# A nanobody interface with 3-hydroxyacyl-ACP dehydratase

The target, a 3-hydroxyacyl-ACP dehydratase from unclassified Bacteroidota: MKDLAKIFELIPQRLPMVMVDEHIYTNENKTQTKFKIDNDSFFCEDGYLSEAGILENMAQSAATRLGYSYIAKAKGNPPIGIIATMQDIQILEFPKAGNDIFTEITFVDEIMGITLVDCKTFCNNKEIAFCKMKILLRE

The starting nanobody: QVQLAESGGGLVQPGGSLRLSCSASGGSFILLAMGWYRQAPGKQRELVASITISKRSRTNYADSVKGRFTISRDNVEKRVYLEMNNLKPEDTAVYYCNAYILAQNYWGQGTQVTVSS

Predicted structure:
């Protein structure tokens, strides 16, 4: 059984919509998360995590970075990040249930209140998905 | 911005049935799930049913409606239905359509369902 107490401190999503199990680290430029694909997952189809599940995992990994950075530097509830766009979506492989995926969010730039990040998802030490994401904070 | 259009609410006697419908429109978006929540006077909004937007949709139901309510969707259109059978007075509430789009919930304006003699 997954222990989600720590991740619930960082992101607002709750079951069945939780697509991150663990925050691994956040540093100046990067955030890494982990998610174990259960066959019972809301976005798991025919034993594989769907494209929707991969993209939601990336979105929640970006939210994890935001939550961690807010809590580490200030008190109160983290703001809600809105996904303004996802571009250059590439799904190289759909990961099978039973595997862990690791998602790496890389800060690229911030322009006029919009944060640009690169998202990469790995399964079995192999990159299986990528996208570019623009994030706007909802006050 | 996504827009949700609900219909199908009304007044019904206990034991009766209603069918709610909701469609999502408003440009290009990645829709992950749709569903229905309800809010009775003086209570918090609660999940009734949700369904994923995928080939093999998964559903989730509140315990209080299992066996009586069925959520379904049109695989081609961004539309969901809630079939409500054997309605009880405690089902009286405003029912809100919900769309889940990449870490965000969007809401309809709500439709009133009243179960009374």

The site combines a loop carrying target F42, F43, E45 and D46, a helix around target E56, and a strand spanning target G81 to M86. The nanobody's CDR2 meets the loop, CDR3 reaches the helix and strand, and CDR1 bridges loop and helix.

Target residues are marked as such; all others are the binder's, numbered sequentially rather than by an antibody scheme. Every structure and outcome here is computed, not measured. Each variant is made from the incumbent, the best design so far.

## The CDR2 and CDR3 contacts

The first variant changes S to Y at position 50, I to V at 51, R to Y at 58 and L to R at 102. S50 and I51 graze target F42, R58 hydrogen-bonds to the target loop's backbone, and L102 rests against target L55 and M86. The predicted binding outlook is negative. No reliable pose emerges; losing backbone bonds or putting charge on a hydrophobic patch could each be responsible.

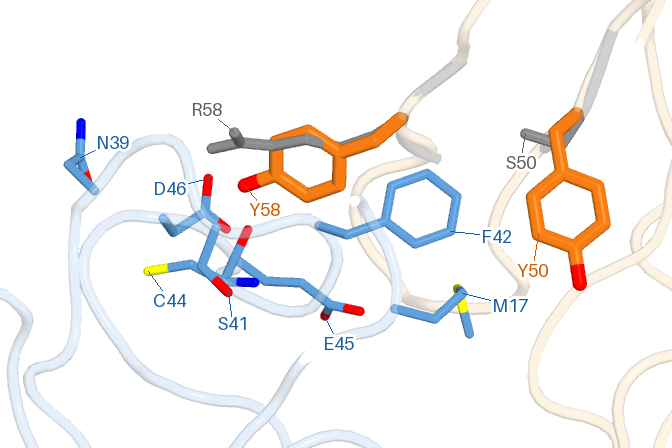
R to Y at 58 and S to Y at 50, overlaid on the incumbent's pose near target F42 and C44, with old side chains gray, new ones orange and target residues blue. Throughout, dashed lines are the polar contacts of just the one model drawn; some don't hold up in repeat predictions, and the text doesn't count them.

Next come Y to F at position 100 and L to I at 102. Y100 lies against target M17 and hydrogen-bonds to target E56, while L102 meets target L55 and M86. Predicted binding underperforms the incumbent. The pose is uncertain, and the missing hydroxyl cannot be separated from the altered branching.

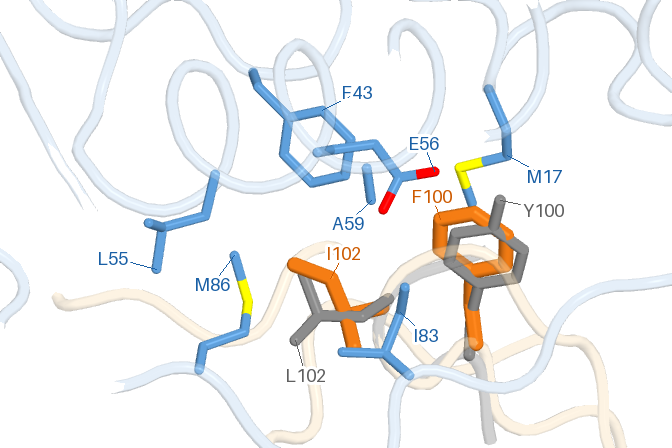
L to I at 102 and Y to F at 100, near target M17, L55 and E56.

Changing R to H at position 56 and R to W at 58 replaces, respectively, a salt bridge partner of target D46 and the side chain bonded to the loop's backbone. In silico, this looks like a downgrade. The nanobody cannot be placed confidently; perhaps rings substitute poorly for flexible, positive side chains here.

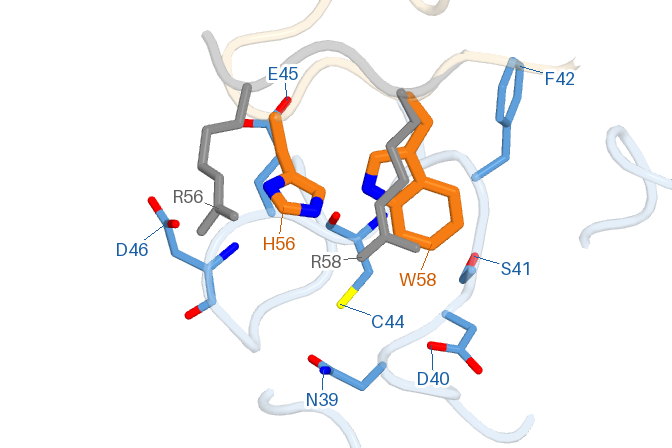
R to W at 58 and R to H at 56, overlaid on the incumbent's pose near target F42 and D46.

A single change, L to S at position 102, alters the contact with target L55 and M86. The computed outlook is unfavorable. No dependable pose results, and serine is probably too small and polar to cover this patch.

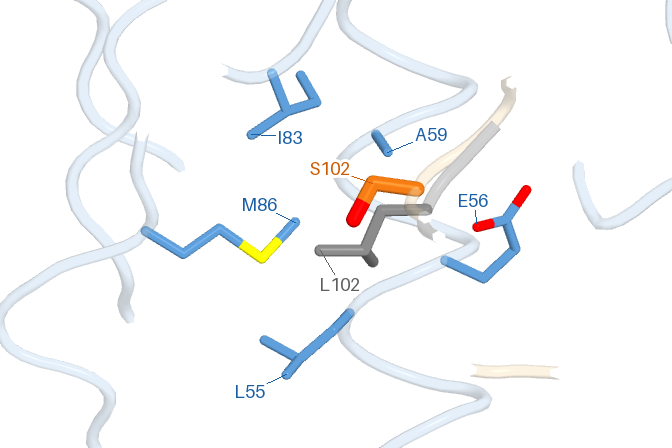
L to S at 102, beside target L55 and M86.

Another variant pairs T to S at position 52, against target F42 and F43, with Y to F at 100, against target M17 and E56. Its modelled binding parallels the incumbent, which stays. S52 keeps both contacts, while F100 loses the hydrogen bond but adds target F43. The hydroxyl seems dispensable in this pairing.

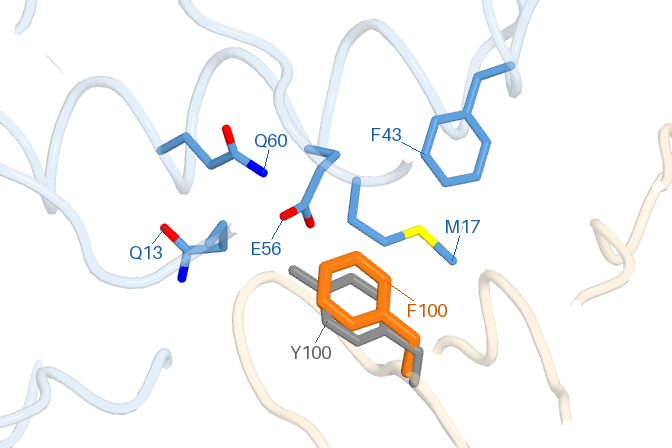
Y to F at 100, among target M17, F43 and E56.

## CDR3 between helix and strand

Now A changes to I at position 103 and Q to T at 104. The backbone of A103 bonds to target Q13 and E56, and Q104 bonds to the backbone of target G81. Computationally this looks like an upgrade, and it becomes the incumbent.

I103 keeps the backbone bonds and nestles among target Q13, A59, Q60, G81 and I83, while I30 gains target M86. T104 loses the hydrogen bond. Filling space beside the helix plausibly helps, though neither change is tested alone.

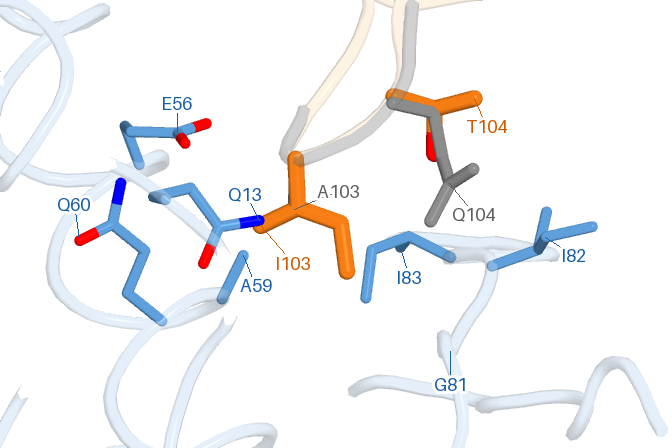
A to I at 103 and Q to T at 104, near target Q13, A59 and G81.

T to P at position 104 replaces a residue that only brushes target G81 and I82. The predicted outlook is strongly negative. No convincing pose remains. Proline restricts the backbone and removes its amide hydrogen, which may distort CDR3.

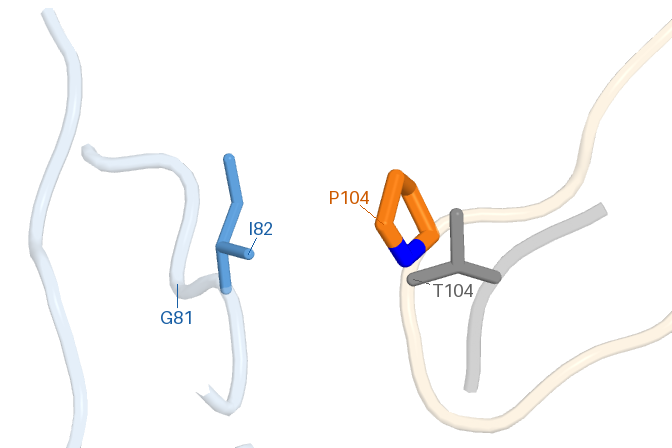
T to P at 104, beside target G81 and I82.

## Around the phenylalanines and helix

This variant changes L to F at position 32, S to G at 50, T to S at 52 and R to K at 56. L32 touches target F43, A52 and E56; S50 and T52 adjoin target F42; R56 pairs with target D46. Expected binding falls below the incumbent's. F32 adds target L55 and K56 keeps the salt bridge, but S52 loses target F43 and I30 loses target L55 and M86. The packing may have shifted unfavorably.

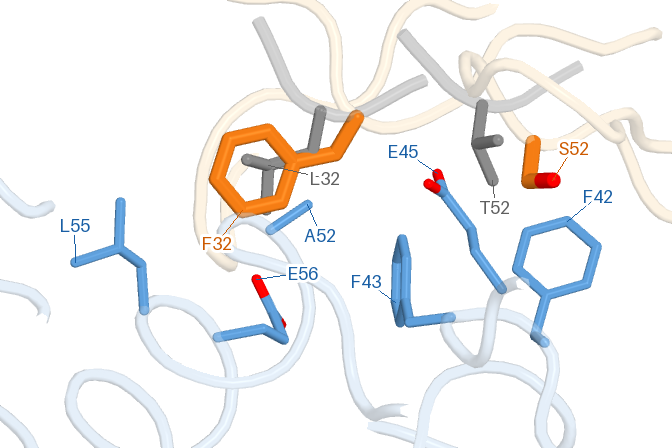
L to F at 32 and T to S at 52, near target F42, F43 and L55.

Next, T changes to P at position 52, Y to F at 100 and I to L at 103. The old residues meet the target's phenylalanines, M17 and helix, respectively. The prediction is a downgrade. With no trustworthy pose, proline's rigidity and leucine's different shape are only candidate explanations.

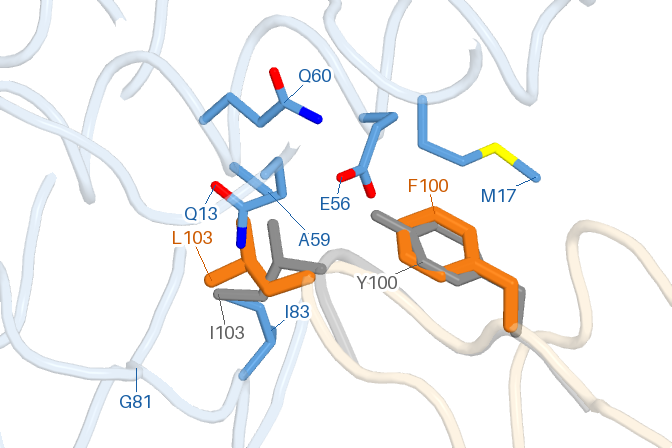
I to L at 103 and Y to F at 100, near target Q13, M17 and E56.

Another combines L to K at position 32, R to I at 56, S to A at 57 and R to K at 58. L32 sits between target F43 and the helix, both arginines hold the target loop, and S57 has no steady partner. The computed outlook is very poor. The pose is unresolved; burying a charge at 32 is one possible cause.

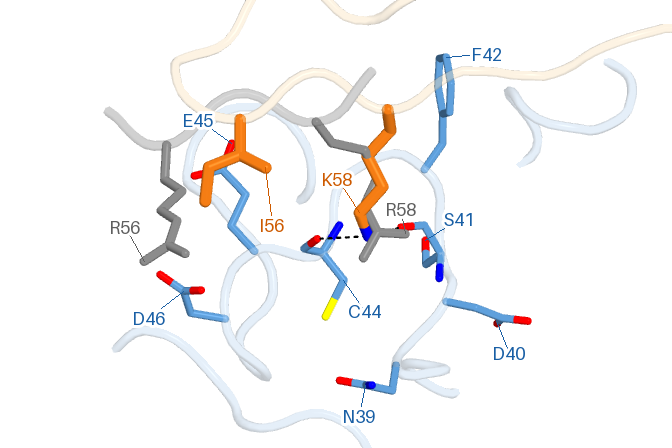
R to K at 58 and R to I at 56, near target F42, C44 and D46.

L to Y at position 102 replaces a side chain now touching target L55, A59, I83 and M86. This variant outperforms the incumbent in predicted binding and replaces it. Y102 trades target A59 for E56. Elsewhere, N60 reaches target P16 and T104 bonds to the backbone of target G81, although I30 loses its packing. A large ring probably suits the patch while its hydroxyl tolerates a polar edge.

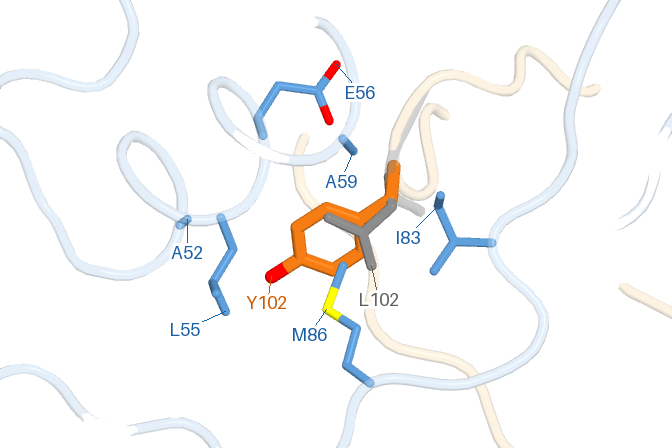
L to Y at 102, among target L55, E56, I83 and M86.

## The acidic loop and neighboring surfaces

S changes to G at position 54 and K to R at 55. S54 hydrogen-bonds to target E45, whereas K55 has no stable contact. In silico it looks like a wash, so neither is kept. R55 gains a salt bridge to target D46, perhaps offset by lost bonds from position 54 to target E45 and from R58 to target S41.

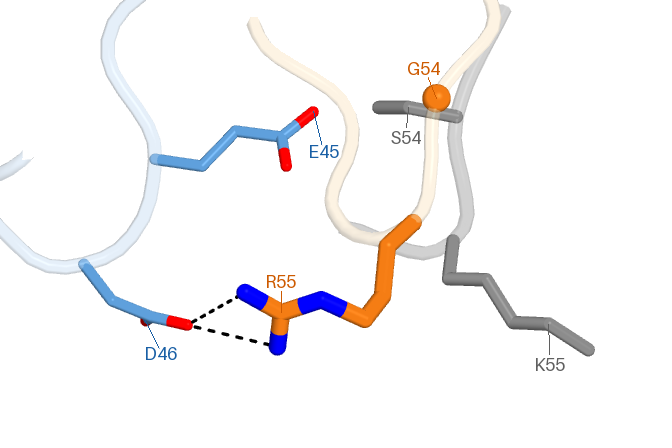
S to G at 54 and K to R at 55, beside target E45 and D46.

Next come I to P at position 30, R to I at 56 and R to K at 58. I30 now lacks a steady partner, R56 pairs with target D46, and R58 bonds to the backbone of target N39, S41 and C44. The predicted outlook is positive, and all three carry forward.

K58 preserves those bonds, I56 gives up the salt bridge, and F29 settles onto target I83, A84 and T85. Proline may help shape CDR1 toward the strand. The changes at 56 and 58 also appeared alongside K32, which strengthens the suspicion against that lysine.

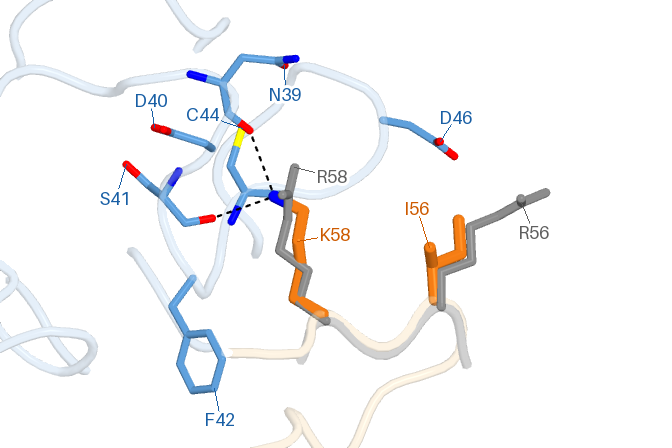
R to K at 58 and R to I at 56, near target N39, S41, C44 and D46.

The following variant changes L to H at position 32, I to R at 51 and Y to E at 102. L32 and Y102 lean on the target helix, and I51 skims target F42. Modelled binding falls far below the incumbent's. No clear pose emerges, plausibly because three hydrophobic or aromatic side chains become polar or charged.

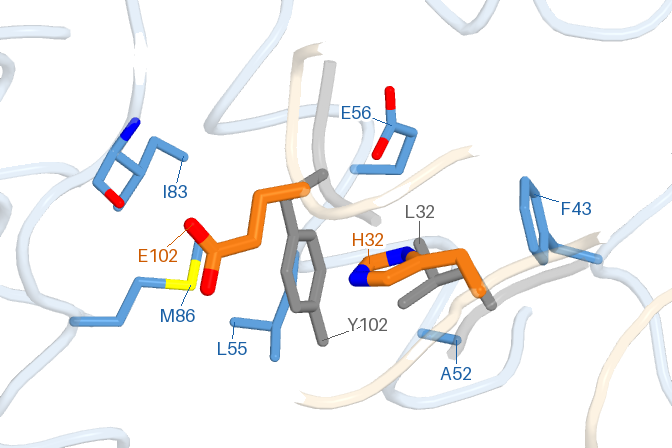
Y to E at 102 and L to H at 32, near target F43, L55 and E56.

I to V at position 101 and N to H at 105 alter CDR3 residues without steady target contacts. The calculation suggests an upgrade, and both are kept. V101 still has no partner and H105 only grazes target M17, so the contacts do not explain the gain.

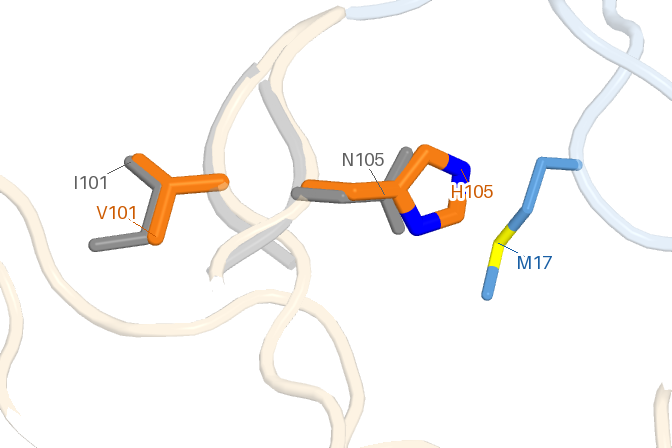
N to H at 105 and I to V at 101, with target M17.

In CDR2, I changes to M at position 53, S to G at 54, K to R at 55 and I to V at 56. Of the old residues, only S54 makes a firm contact, bonding to target E45. The computed outlook is favorable, giving a new incumbent.

R55 forms salt bridges with target E45 and D46, and the backbones of R55 and V56 bond to target E45. Since G54 and R55 were neutral earlier, their value probably depends on their surroundings.

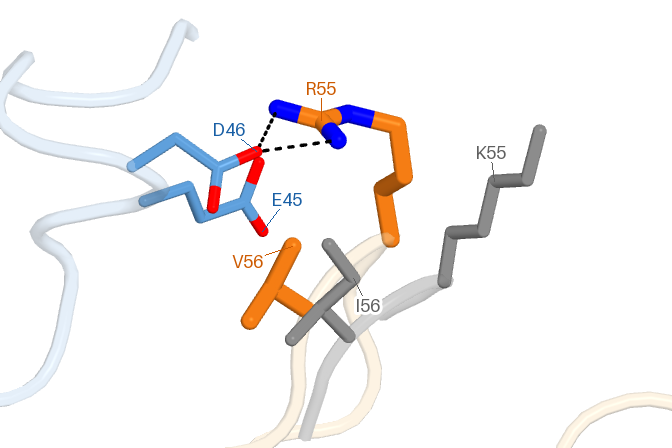
I to V at 56 and K to R at 55, beside target E45 and D46.

L to Q at position 32 and I to R at 51 replace a residue against target F43, A52 and E56 and one skimming target F42. Predicted binding greatly underperforms the incumbent. Q32 retains only target F43, R51 gains nothing, and both backbone bonds to target E45 disappear. Either change could be unsettling CDR2.

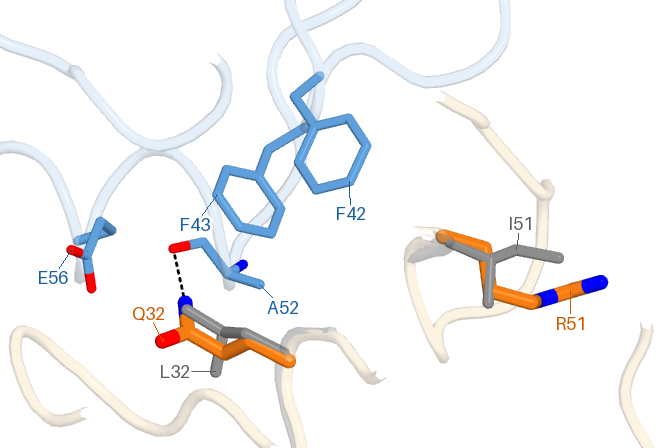
L to Q at 32 and I to R at 51, near target F42, F43 and A52.

Another variant changes I to L at position 51, G to L at 54 and R to G at 55. I51 and G54 lightly touch the target loop, while R55 engages target E45 and D46. In silico, this looks like a large downgrade. The salt bridges vanish, V56 releases target E45, and L54 makes only glancing contacts. Lost charge pairing and added bulk may both contribute.

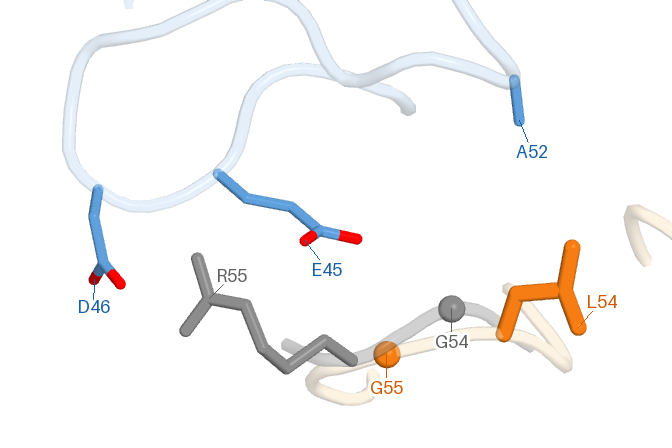
R to G at 55 and G to L at 54, near target E45, D46 and A52.

## The whole interface

The best design, predicted to bind far better than the start, carries P30, M53, G54, R55, V56, K58, V101, Y102, I103, T104 and H105: QVQLAESGGGLVQPGGSLRLSCSASGGSFPLLAMGWYRQAPGKQRELVASITMGRVSKTNYADSVKGRFTISRDNVEKRVYLEMNNLKPEDTAVYYCNAYVYITHYWGQGTQVTVSS

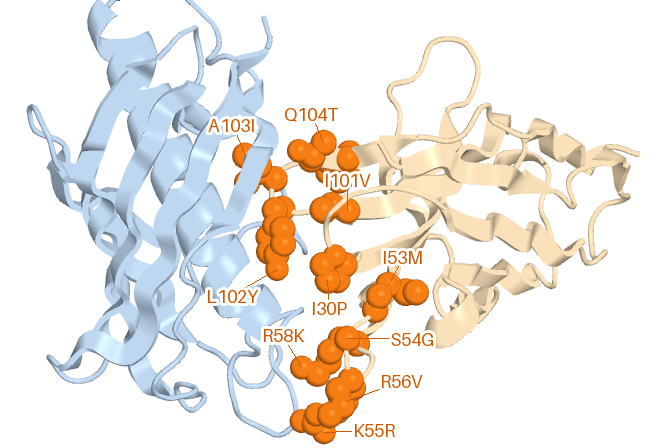
The final complex, with target pale blue, binder pale orange and side chains that differ from the start as orange spheres.

The predictions favor a hydrophobic center: leucine at 32 against target F43, an aromatic at 100 against target M17, tyrosine at 102 over target L55 and M86, and isoleucine at 103 between helix and strand. F29 extends this packing along the strand, and T52 meets the target's phenylalanines.

At the target loop, they favor lysine or arginine at 58 for backbone hydrogen bonds, and arginine at 55 for target E45 and D46, supported by the CDR2 backbone.

They disfavor serine at 102 and proline at 104. On the weaker evidence of combined changes, they also argue against polar residues at 32, charge at 51 or 102, and aromatic rings at 58.